# Substitutions at the interface between a nanobody and a Brassiceae RNase H type-1 domain

## The site and the starting binder

The target is an RNase H type-1 domain-containing protein from Brassiceae, a member of a fold best known for cutting the RNA strand of RNA-DNA hybrids. The surface considered here poses a mixed chemical problem. A strand offers backbone groups that a binder can pair with, a phenylalanine stands exposed just beyond it, and a neighbouring helix carries two arginines, with an acidic residue on another helix not far away. A binder must therefore satisfy backbone polarity, cover greasy surface and place its charges with care, all within a small area.

Target sequence: MYTDAAWNASIGCAGLGWIIDDTTSSSSSYSATAIFVKSPLFAETLAMRRAMTSAIDKGITSLLILSDSQILIKLLNTRGRKLEIAGLLNDIYLLSNAFNAIQFKFIPTEYNDRADSVAKQALYIMS

The binder is a nanobody (VHH), numbered by position along the chain shown rather than by an antibody scheme.

Starting binder sequence: QVQLVESGGGSVQAGGSLRLSCAASGVTFSSYFMGWFRQAPGKQREFVAAIDTSGDSTYYADSVKGRFTITRDNAKNTMYLQMDSLKPEDTAVYYCNAARDGYELDAFNYWGQGTQVTVSS

The two are predicted to dock like this:
Amino acid sequence: MYTDAAWNASIGCAGLGWIIDDTTSSSSSYSATAIFVKSPLFAETLAMRRAMTSAIDKGITSLLILSDSQILIKLLNTRGRKLEIAGLLNDIYLLSNAFNAIQFKFIPTEYNDRADSVAKQALYIMS
Amino acid sequence: QVQLVESGGGSVQAGGSLRLSCAASGVTFSSYFMGWFRQAPGKQREFVAAIDTSGDSTYYADSVKGRFTITRDNAKNTMYLQMDSLKPEDTAVYYCNAARDGYELDAFNYWGQGTQVTVSS
Repeated sequence: MYTDAAWNASIGCAGLGWIIDDTTSSSSSYSATAIFVKSPLFAETLAMRRAMTSAIDKGITSLLILSDSQILIKLLNTRGRKLEIAGLLNDIYLLSNAFNAIQFKFIPTEYNDRADSVAKQALYIMS
Repeated sequence: QVQLVESGGGSVQAGGSLRLSCAASGVTFSSYFMGWFRQAPGKQREFVAAIDTSGDSTYYADSVKGRFTITRDNAKNTMYLQMDSLKPEDTAVYYCNAARDGYELDAFNYWGQGTQVTVSS
């Protein structure tokens, strides 16, 4: 699963994007939107939480999540804390318990184009 | 634990007005973003309006802009939706919700049973 967010600082809006790939080469793309979003890290973390909830609702029990947010991935893999996103991090830690296996991995931005495009399109529709 | 109770629904003729209320308990109300969603028969729930924790910023779905006004009274732990120039397509069950960490415009969780609004031609 790939996740990304697109954030507009001037209006506090975010587009959230995630891509679910299965083992049969089938791929599905999803988006959501949010308001009152205060930073790009907050937007990325919100996209991660939303993607995990989506996976749980689809009955996925083993999940690899890929993000181009190096700060977020480091926080998740170390169970770190950051006041800016503390509520979101706590939710992600609780949601992780719903999976038999879950991994969080960093990927470079150039490998995350599908999730980025979905997030940007969702944000443009809002504005 | 957050408890939210919607009220103020009813039947009205097209062009009329209604005011919905959402009373909150069990929380520090001023710490929450608040919003309204609605669900028409046979349709998915859709976002209507949202308001920030202080009431300074609001956001409306395009279908209700200029007709609906969201407000809040943090002293009374209550949020309101003033609905003017009502149309038959506004007929739905209206739900309020609350969020701490940004406000997502896509419904997948709900609070309470909602309040019915019916607009007749």

In the starting complex, the third complementarity-determining region (CDR3) does most of the work. Tyr103 and Leu105 of the binder pair through their backbones with Ile35 and Thr33 of the target strand, and Glu104 forms salt bridges with target Arg49 and Arg50. Phe33 in CDR1, with Ala50 and Asp52 in CDR2, lies against target Phe36, while Tyr59 in CDR2 covers target Ile35.

Structures and outcomes alike are computed from a structural model; they are plausible but have not been tested by experiment. Each variant below is compared with the template, meaning the most favorable design up to that point, which at first is the starting binder.

## p.Leu105Tyr

Leu105 sits in CDR3 of the binder. In the template its backbone hydrogen-bonds with the backbone of target Thr33, and its side chain rests on Thr33 and Ile35. The substitution replaces a mid-sized aliphatic side chain with a larger aromatic one bearing a hydroxyl group.

Judged against the template, p.Leu105Tyr is predicted to confer greatly diminished binding to the target. The model finds no reliable placement for the variant, so no new contacts can be read from it. A likely reason is size: tyrosine may be too bulky for the space that leucine fills beside the strand. The template is unchanged.

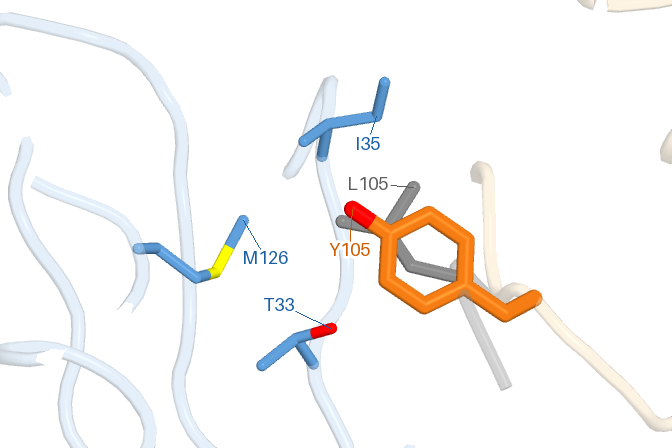
Close-up of p.Leu105Tyr, with the old side chain in gray, the new one in orange and target residues Thr33, Ile35 and Met126 in blue. Here and below, any dashes link polar atoms that lie close in one sampled model; some don't hold up in repeat predictions, and the text doesn't count them.

## p.Phe33Asn

Phe33 belongs to CDR1 of the binder, where its ring lies against the ring of target Phe36. Asparagine is smaller, polar and uncharged, so the substitution exchanges an aromatic contact for an amide.

Against the target, the p.Phe33Asn form is predicted to perform better than the template. Asn33 still rests on Phe36, while Glu104 of the binder gives up its packing on target Leu46. These contacts do not account for the gain. It may be that a polar side chain is simply better suited to this position than a greasy one. The substitution is carried forward, and the template now contains Asn33.

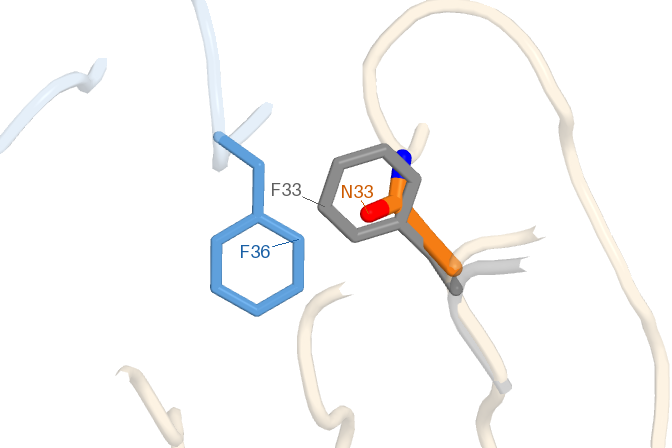
Close-up of p.Phe33Asn beside target residue Phe36.

## p.Tyr59Arg

Tyr59, in CDR2 of the binder, covers target Ile35 with its aromatic side chain. Arginine is long and flexible, and it brings a positive charge in place of the ring.

Once the p.Tyr59Arg variant is considered, binding of the binder to the target is expected to stay about level with the template. Arg59 keeps the contact with Ile35, and its side chain adds a hydrogen bond to the backbone of target Met126. A plausible reading is that this new polar contact roughly offsets what is lost with the aromatic ring. The template keeps Tyr59.

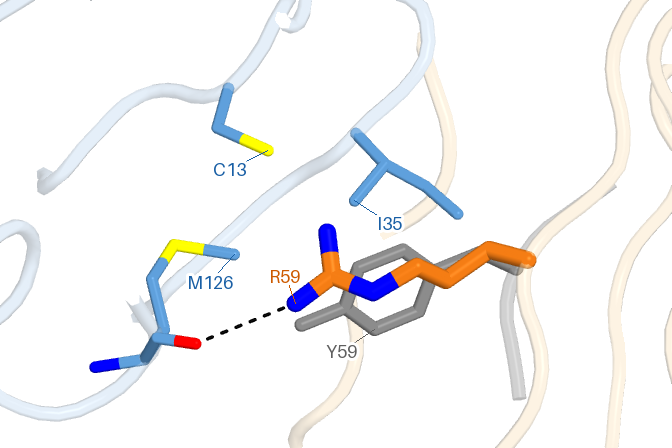
Close-up of p.Tyr59Arg, with target residues Cys13, Ile35 and Met126.

## p.Tyr103Leu

Tyr103 is a CDR3 residue of the binder with two roles. Its backbone pairs with that of target Ile35, and its side chain lies across both Ile35 and Phe36. Leucine remains hydrophobic but lacks the ring and the hydroxyl group.

Judged against the template, p.Tyr103Leu is predicted to confer diminished binding to the target. The backbone pairing with Ile35 persists, as does the side-chain contact with that residue, but Phe36 is no longer covered. The likely cause is the loss of the aromatic surface that tyrosine lays against Phe36. The template keeps Tyr103.

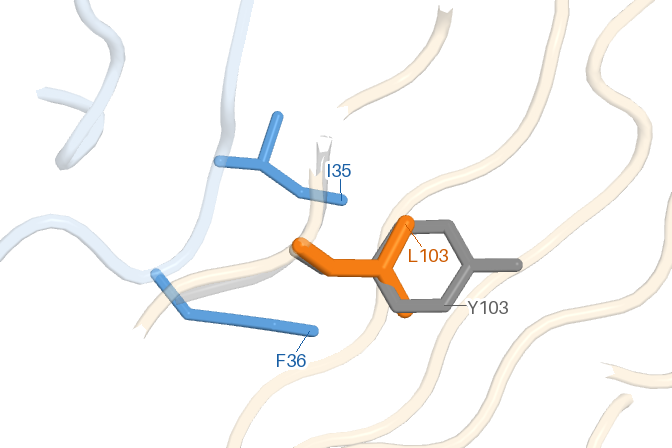
Close-up of p.Tyr103Leu, with target residues Ile35 and Phe36.

## p.Tyr59Trp

This substitution returns to Tyr59 of CDR2, whose side chain covers target Ile35. Tryptophan preserves the aromatic character but is larger, with a fused double ring.

Against the target, the p.Tyr59Trp form is predicted to perform far worse than the template. The binder shifts on the surface. Trp59 now hydrogen-bonds through its side chain to the backbone of target Ala9 and lies against Ser10, Ile11 and Gly12, having left Ile35. Elsewhere, Glu104 gains packing on Arg50, and Asp101 moves away from the like charge of Asp91. The extra bulk probably cannot be housed in the original arrangement, and the replacement contacts do not appear to compensate. The template is unchanged.

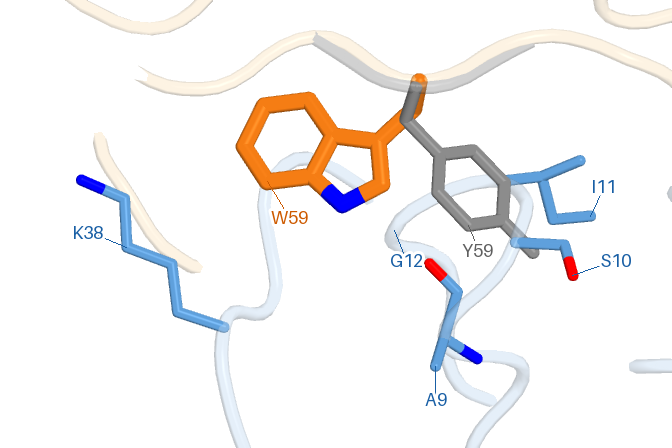
Close-up of p.Tyr59Trp, with the old binder laid onto the new pose and target residues Ala9, Ser10, Ile11, Gly12 and Lys38.

## p.Asp52Gly

Asp52 lies in CDR2 of the binder, with its acidic side chain against the ring of target Phe36. Glycine removes both the side chain and its negative charge.

Once the p.Asp52Gly variant is considered, binding of the binder to the target is expected to increase relative to the template. Gly52 makes only marginal contact with Phe36, so the improvement does not come from added contact here. One plausible explanation is that a charged group gains little from lying against a hydrophobic ring, and its removal relieves that mismatch. The substitution is carried forward, and the template now contains both Asn33 and Gly52.

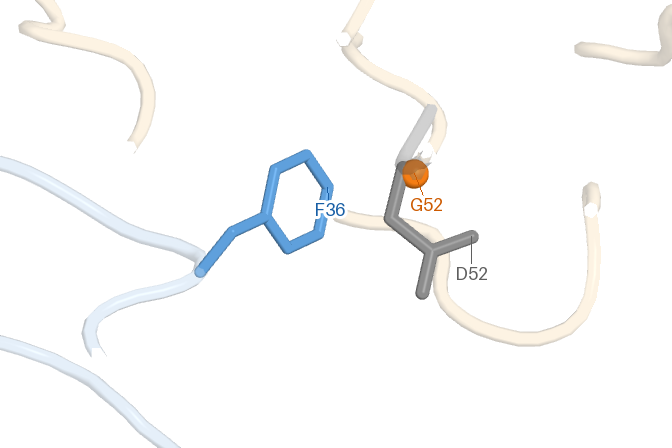
Close-up of p.Asp52Gly beside target residue Phe36.

## p.Asp106Ala

Asp106 is a CDR3 residue of the binder. In the current template it packs on target Ala32 and forms a salt bridge with target Arg50. Alanine keeps only a small methyl group and carries no charge.

Judged against the template, p.Asp106Ala is predicted to confer greatly diminished binding to the target. Ala106 makes no lasting contact with the target, and the salt bridge between Glu104 of the binder and Arg49 disappears as well. The loss of negative charge opposite the target's arginines is the likely reason. The template keeps Asp106.

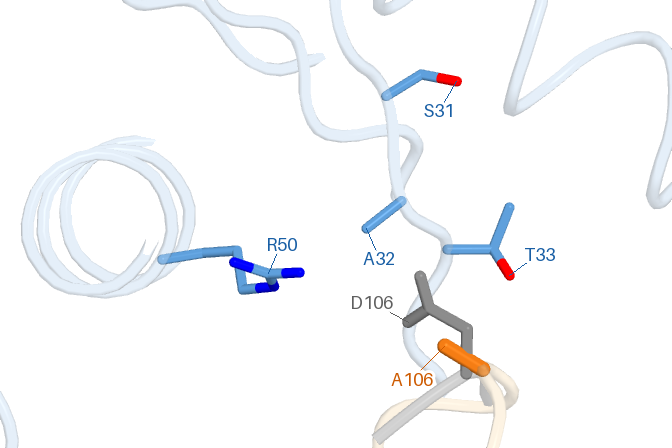
Close-up of p.Asp106Ala, with target residues Ser31, Ala32, Thr33 and Arg50.

## p.Gly102Phe

Gly102 sits in CDR3 of the binder, just before Tyr103. Having no side chain, it only grazes target Ile35, Phe36 and Phe42. Phenylalanine introduces a large aromatic group among these hydrophobic residues.

Against the target, the p.Gly102Phe form is predicted to perform far worse than the template. The model offers no trustworthy placement for this variant, so its contacts cannot be described. Crowding is the probable explanation: a full ring may not fit where glycine passes close to the target. The template keeps Gly102.

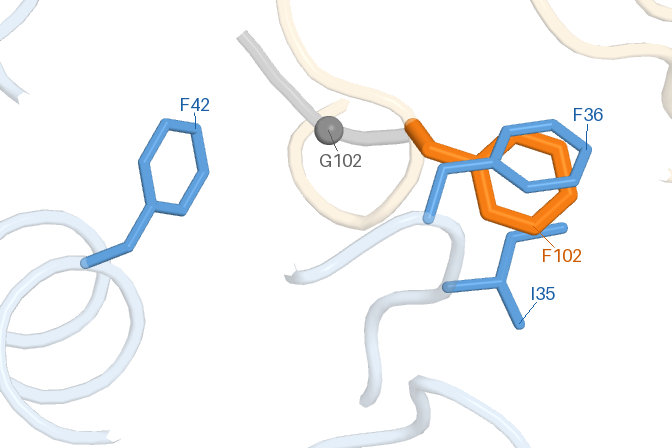
Close-up of p.Gly102Phe, with the variant laid onto the earlier design's pose and target residues Ile35, Phe36 and Phe42.

## p.Tyr103Thr

Here Tyr103 of CDR3, which pairs with the backbone of target Ile35 and covers Ile35 and Phe36, is exchanged for threonine. The new side chain is much shorter and has no ring, though it retains a hydroxyl group.

Once the p.Tyr103Thr variant is considered, binding of the binder to the target is expected to decrease strongly relative to the template. The backbone pairing with Ile35 survives, but the side-chain packing does not, and the binder shifts. Phe47 of the binder now meets target Ile11 and Met126, and Tyr59 moves from Ile35 to Ser10. Ser57 leaves Phe36, and Asp101 loses its salt bridge with Arg49. The small side chain probably covers too little hydrophobic surface to hold the original arrangement. The template is unchanged.

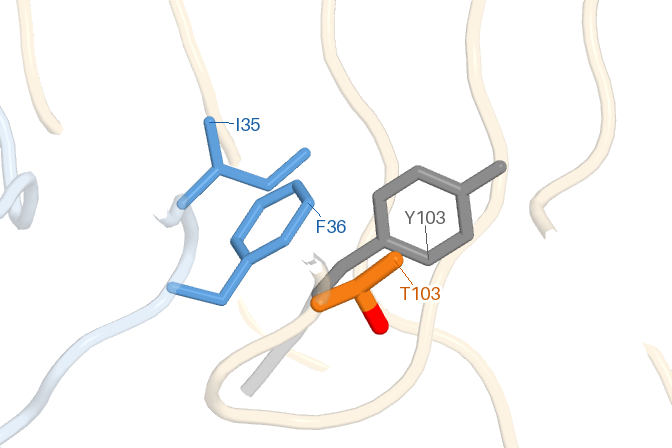
Close-up of p.Tyr103Thr, with target residues Ile35 and Phe36.

## p.Leu105Ala

Leu105 of CDR3 pairs through its backbone with target Thr33 and packs on Thr33 and Ile35. Alanine stays nonpolar but trims the side chain to a methyl group.

Judged against the template, p.Leu105Ala is predicted to confer greatly diminished binding to the target. Ala105 has no steady contact with the target, and even the backbone pairing is gone. Tyr59 instead packs on target Cys13 and Phe36, with its side chain hydrogen-bonded to the backbone of Ile11. The salt bridges from Asp101 to Arg49 and from Asp106 to Arg50 are both lost. Too little hydrophobic bulk is the likely root of the problem. The template keeps Leu105.

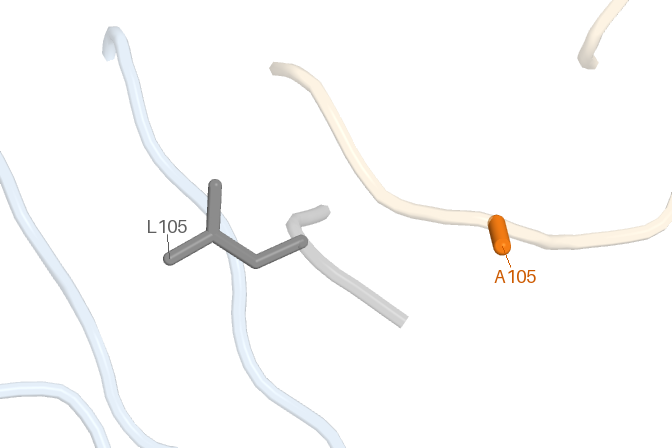
Close-up of p.Leu105Ala, with the old binder laid onto the new pose and no target residue close enough to be drawn.

## p.Ser57Glu

Ser57, in CDR2 of the binder, rests its small polar side chain against target Phe36. Glutamate is longer and negatively charged.

Against the target, the p.Ser57Glu form is predicted to perform worse than the template. Glu57 still lies against Phe36, so the loss is not one of contact. It more likely reflects the poor match between an acidic group and a hydrophobic ring. The template keeps Ser57.

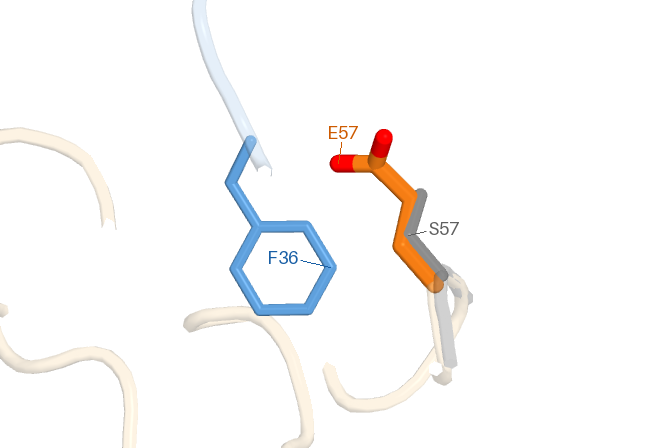
Close-up of p.Ser57Glu beside target residue Phe36.

## p.Thr58Ala

Thr58 is the next residue along CDR2 of the binder, and it only skims target Phe36. Alanine removes its hydroxyl group and shortens the side chain.

Once the p.Thr58Ala variant is considered, binding of the binder to the target is expected to stay about level with the template. Ala58 has no steady contact with the target, while the side chain of neighbouring Tyr59 gains a hydrogen bond to the backbone of Met126. The small effect is probably due to how little Thr58 contributes in the first place. The template keeps Thr58.

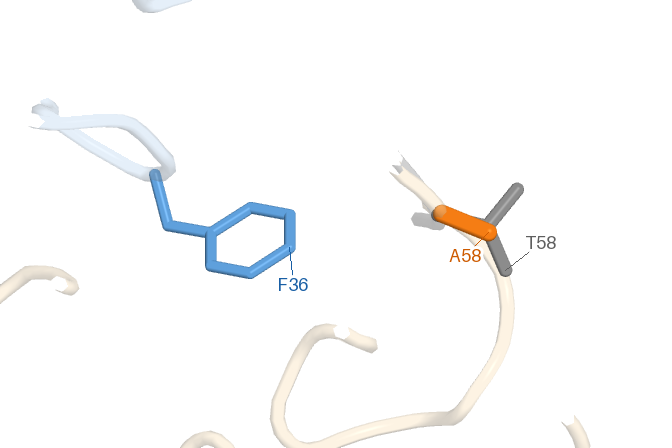
Close-up of p.Thr58Ala beside target residue Phe36.

## p.Leu105Ile

At Leu105, the CDR3 residue paired with target Thr33 and packed on Thr33 and Ile35, isoleucine offers the same size and greasiness with the branch point moved closer to the backbone.

Judged against the template, p.Leu105Ile is predicted to confer diminished binding to the target. Ile105 retains the backbone pairing and both packing contacts, and the side chain of Asp106 even gains a hydrogen bond to the backbone of Thr33. The contacts therefore do not explain the loss; the different shape of the side chain may matter. The template keeps Leu105.

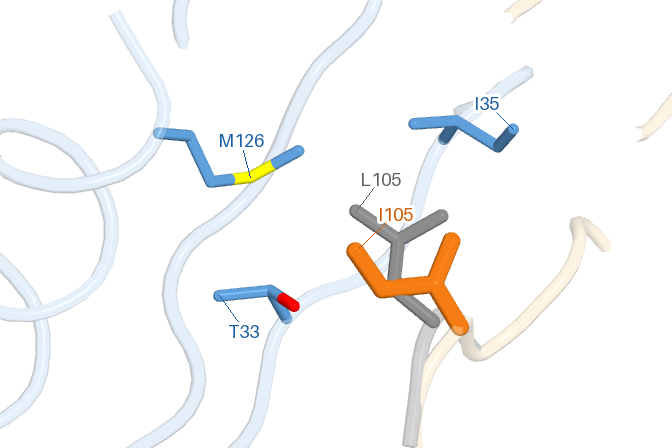
Close-up of p.Leu105Ile, with target residues Thr33, Ile35 and Met126.

## p.Asn33Asp

Asn33, in CDR1 of the binder, rests against target Phe36. Aspartate has nearly the same size and shape but carries a negative charge.

Against the target, the p.Asn33Asp form is predicted to perform worse than the template. Asp33 stays on Phe36, but Asp101 of the binder exchanges its salt bridge with Arg49 for a hydrogen bond made by its backbone to the same target residue. Since charge is the main difference between the two side chains, it is the likeliest cause. The template keeps Asn33.

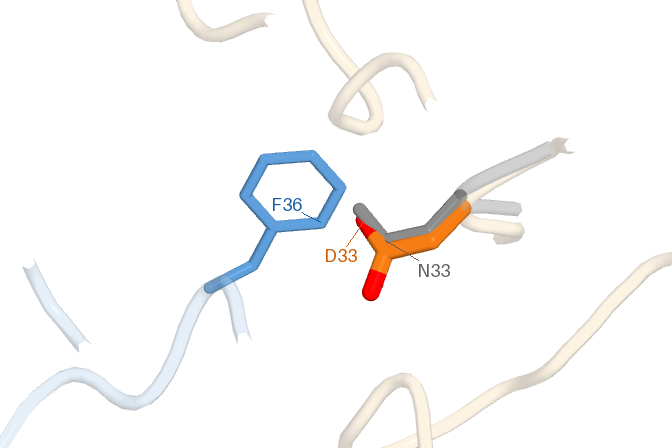
Close-up of p.Asn33Asp beside target residue Phe36.

## p.Asn33Phe

The same CDR1 position is now given phenylalanine, which restores the starting residue, this time with Gly52 present. A neutral amide that rests on target Phe36 gives way to an aromatic ring.

Once the p.Asn33Phe variant is considered, binding of the binder to the target is expected to decrease relative to the template. Phe33 contacts Phe36, and Phe108 of the binder gains packing on Arg50. The contacts give no reason for the loss, though the result agrees with the earlier comparison of the same two residues. The template keeps Asn33.

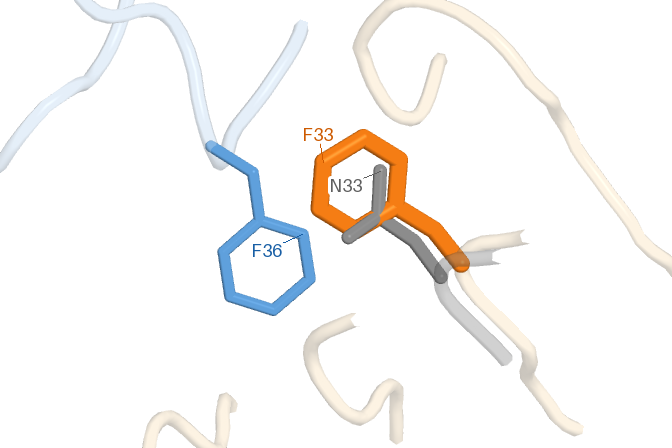
Close-up of p.Asn33Phe beside target residue Phe36.

## p.Tyr103Ala

Tyr103 of CDR3, paired with target Ile35 and spread over Ile35 and Phe36, is cut back to alanine, which leaves the backbone in place but almost no side chain.

Judged against the template, p.Tyr103Ala is predicted to confer greatly diminished binding to the target. The backbone pairing with Ile35 remains, yet the binder shifts. Phe47 and Tyr59 of the binder move onto target Ile11, and Ala99 onto Ile35. Ser57 leaves Phe36, Tyr59 leaves Ile35, and the salt bridge between Asp101 and Arg49 breaks. Loss of the tyrosine's packing surface is the probable reason. The template keeps Tyr103.

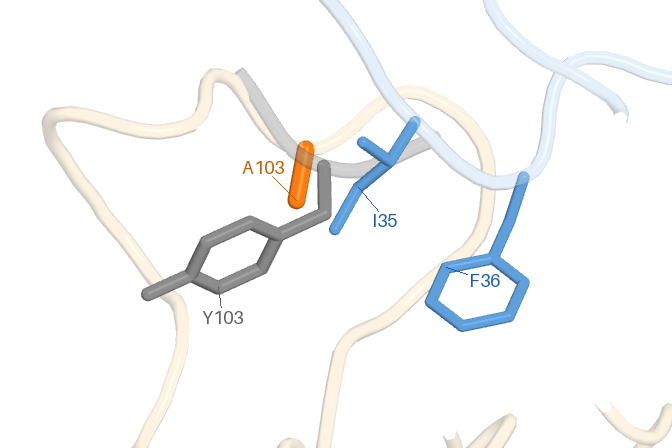
Close-up of p.Tyr103Ala, with target residues Ile35 and Phe36.

## p.Asp101Gln

Asp101 opens the contacting stretch of CDR3. It packs on target Phe42 and Leu88 and forms a salt bridge with Arg49, although it also lies near the like charge of target Asp91. Glutamine is polar, slightly longer and uncharged.

Against the target, the p.Asp101Gln form is predicted to perform worse than the template. Gln101 packs on Gly87 and Leu88, without the salt bridge or the contact with Phe42. Relief from the nearby Asp91 evidently does not make up for this in the model, and the lost attraction to Arg49 is the likely reason. The template keeps Asp101.

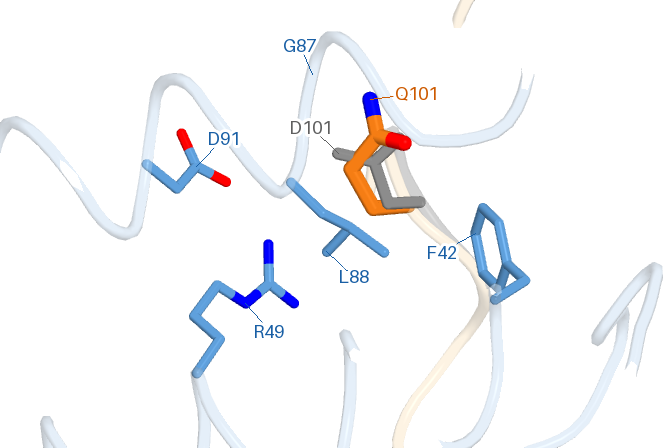
Close-up of p.Asp101Gln, with target residues Phe42, Arg49, Gly87, Leu88 and Asp91.

## The final design

The most favorable design combines p.Phe33Asn and p.Asp52Gly, and it is predicted to bind far better than the starting binder. Each substitution was added singly, and each brought a predicted gain of its own.

Final binder sequence: QVQLVESGGGSVQAGGSLRLSCAASGVTFSSYNMGWFRQAPGKQREFVAAIGTSGDSTYYADSVKGRFTITRDNAKNTMYLQMDSLKPEDTAVYYCNAARDGYELDAFNYWGQGTQVTVSS

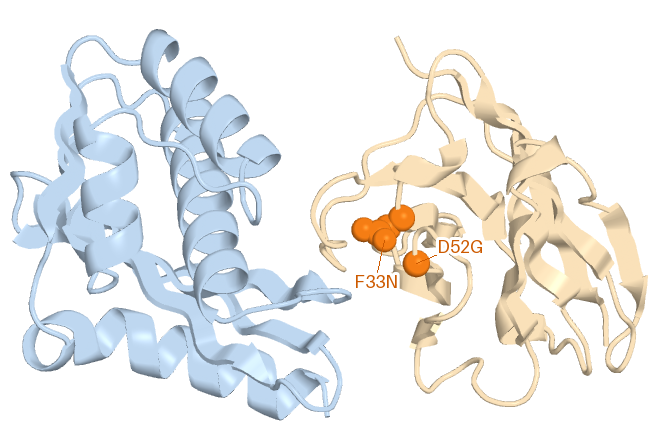
The whole final complex, with the target in pale blue, the binder in pale orange and the side chains that differ from the start as orange spheres.

## What this target wants from a binder

The predictions favor a CDR3 that pairs with the target strand and fills the space beside it precisely. Position 105 needs leucine: alanine is too small, tyrosine is probably too large, and even isoleucine costs binding. Position 103 needs tyrosine, because backbone pairing with Ile35 persists in every variant tried there and yet does not rescue binding. Gly102 is best left without a bulky aromatic side chain.

Acidic residues are favored where they face the target's arginines. Asp106 appears especially important and Asp101 useful, while Glu104, never itself replaced, also forms salt bridges there. Around Phe36 the preference reverses. Asparagine at 33, glycine at 52 and serine at 57 are each favored over the acidic residue compared at that position, and asparagine at 33 also over phenylalanine, for reasons the contacts leave open.

Position 59 accepts tyrosine or arginine but not tryptophan, and position 58 seems to matter little. In short, the predictions favor snug hydrophobic packing along the strand, negative charge toward Arg49 and Arg50, and small uncharged residues from CDR1 and CDR2 near Phe36.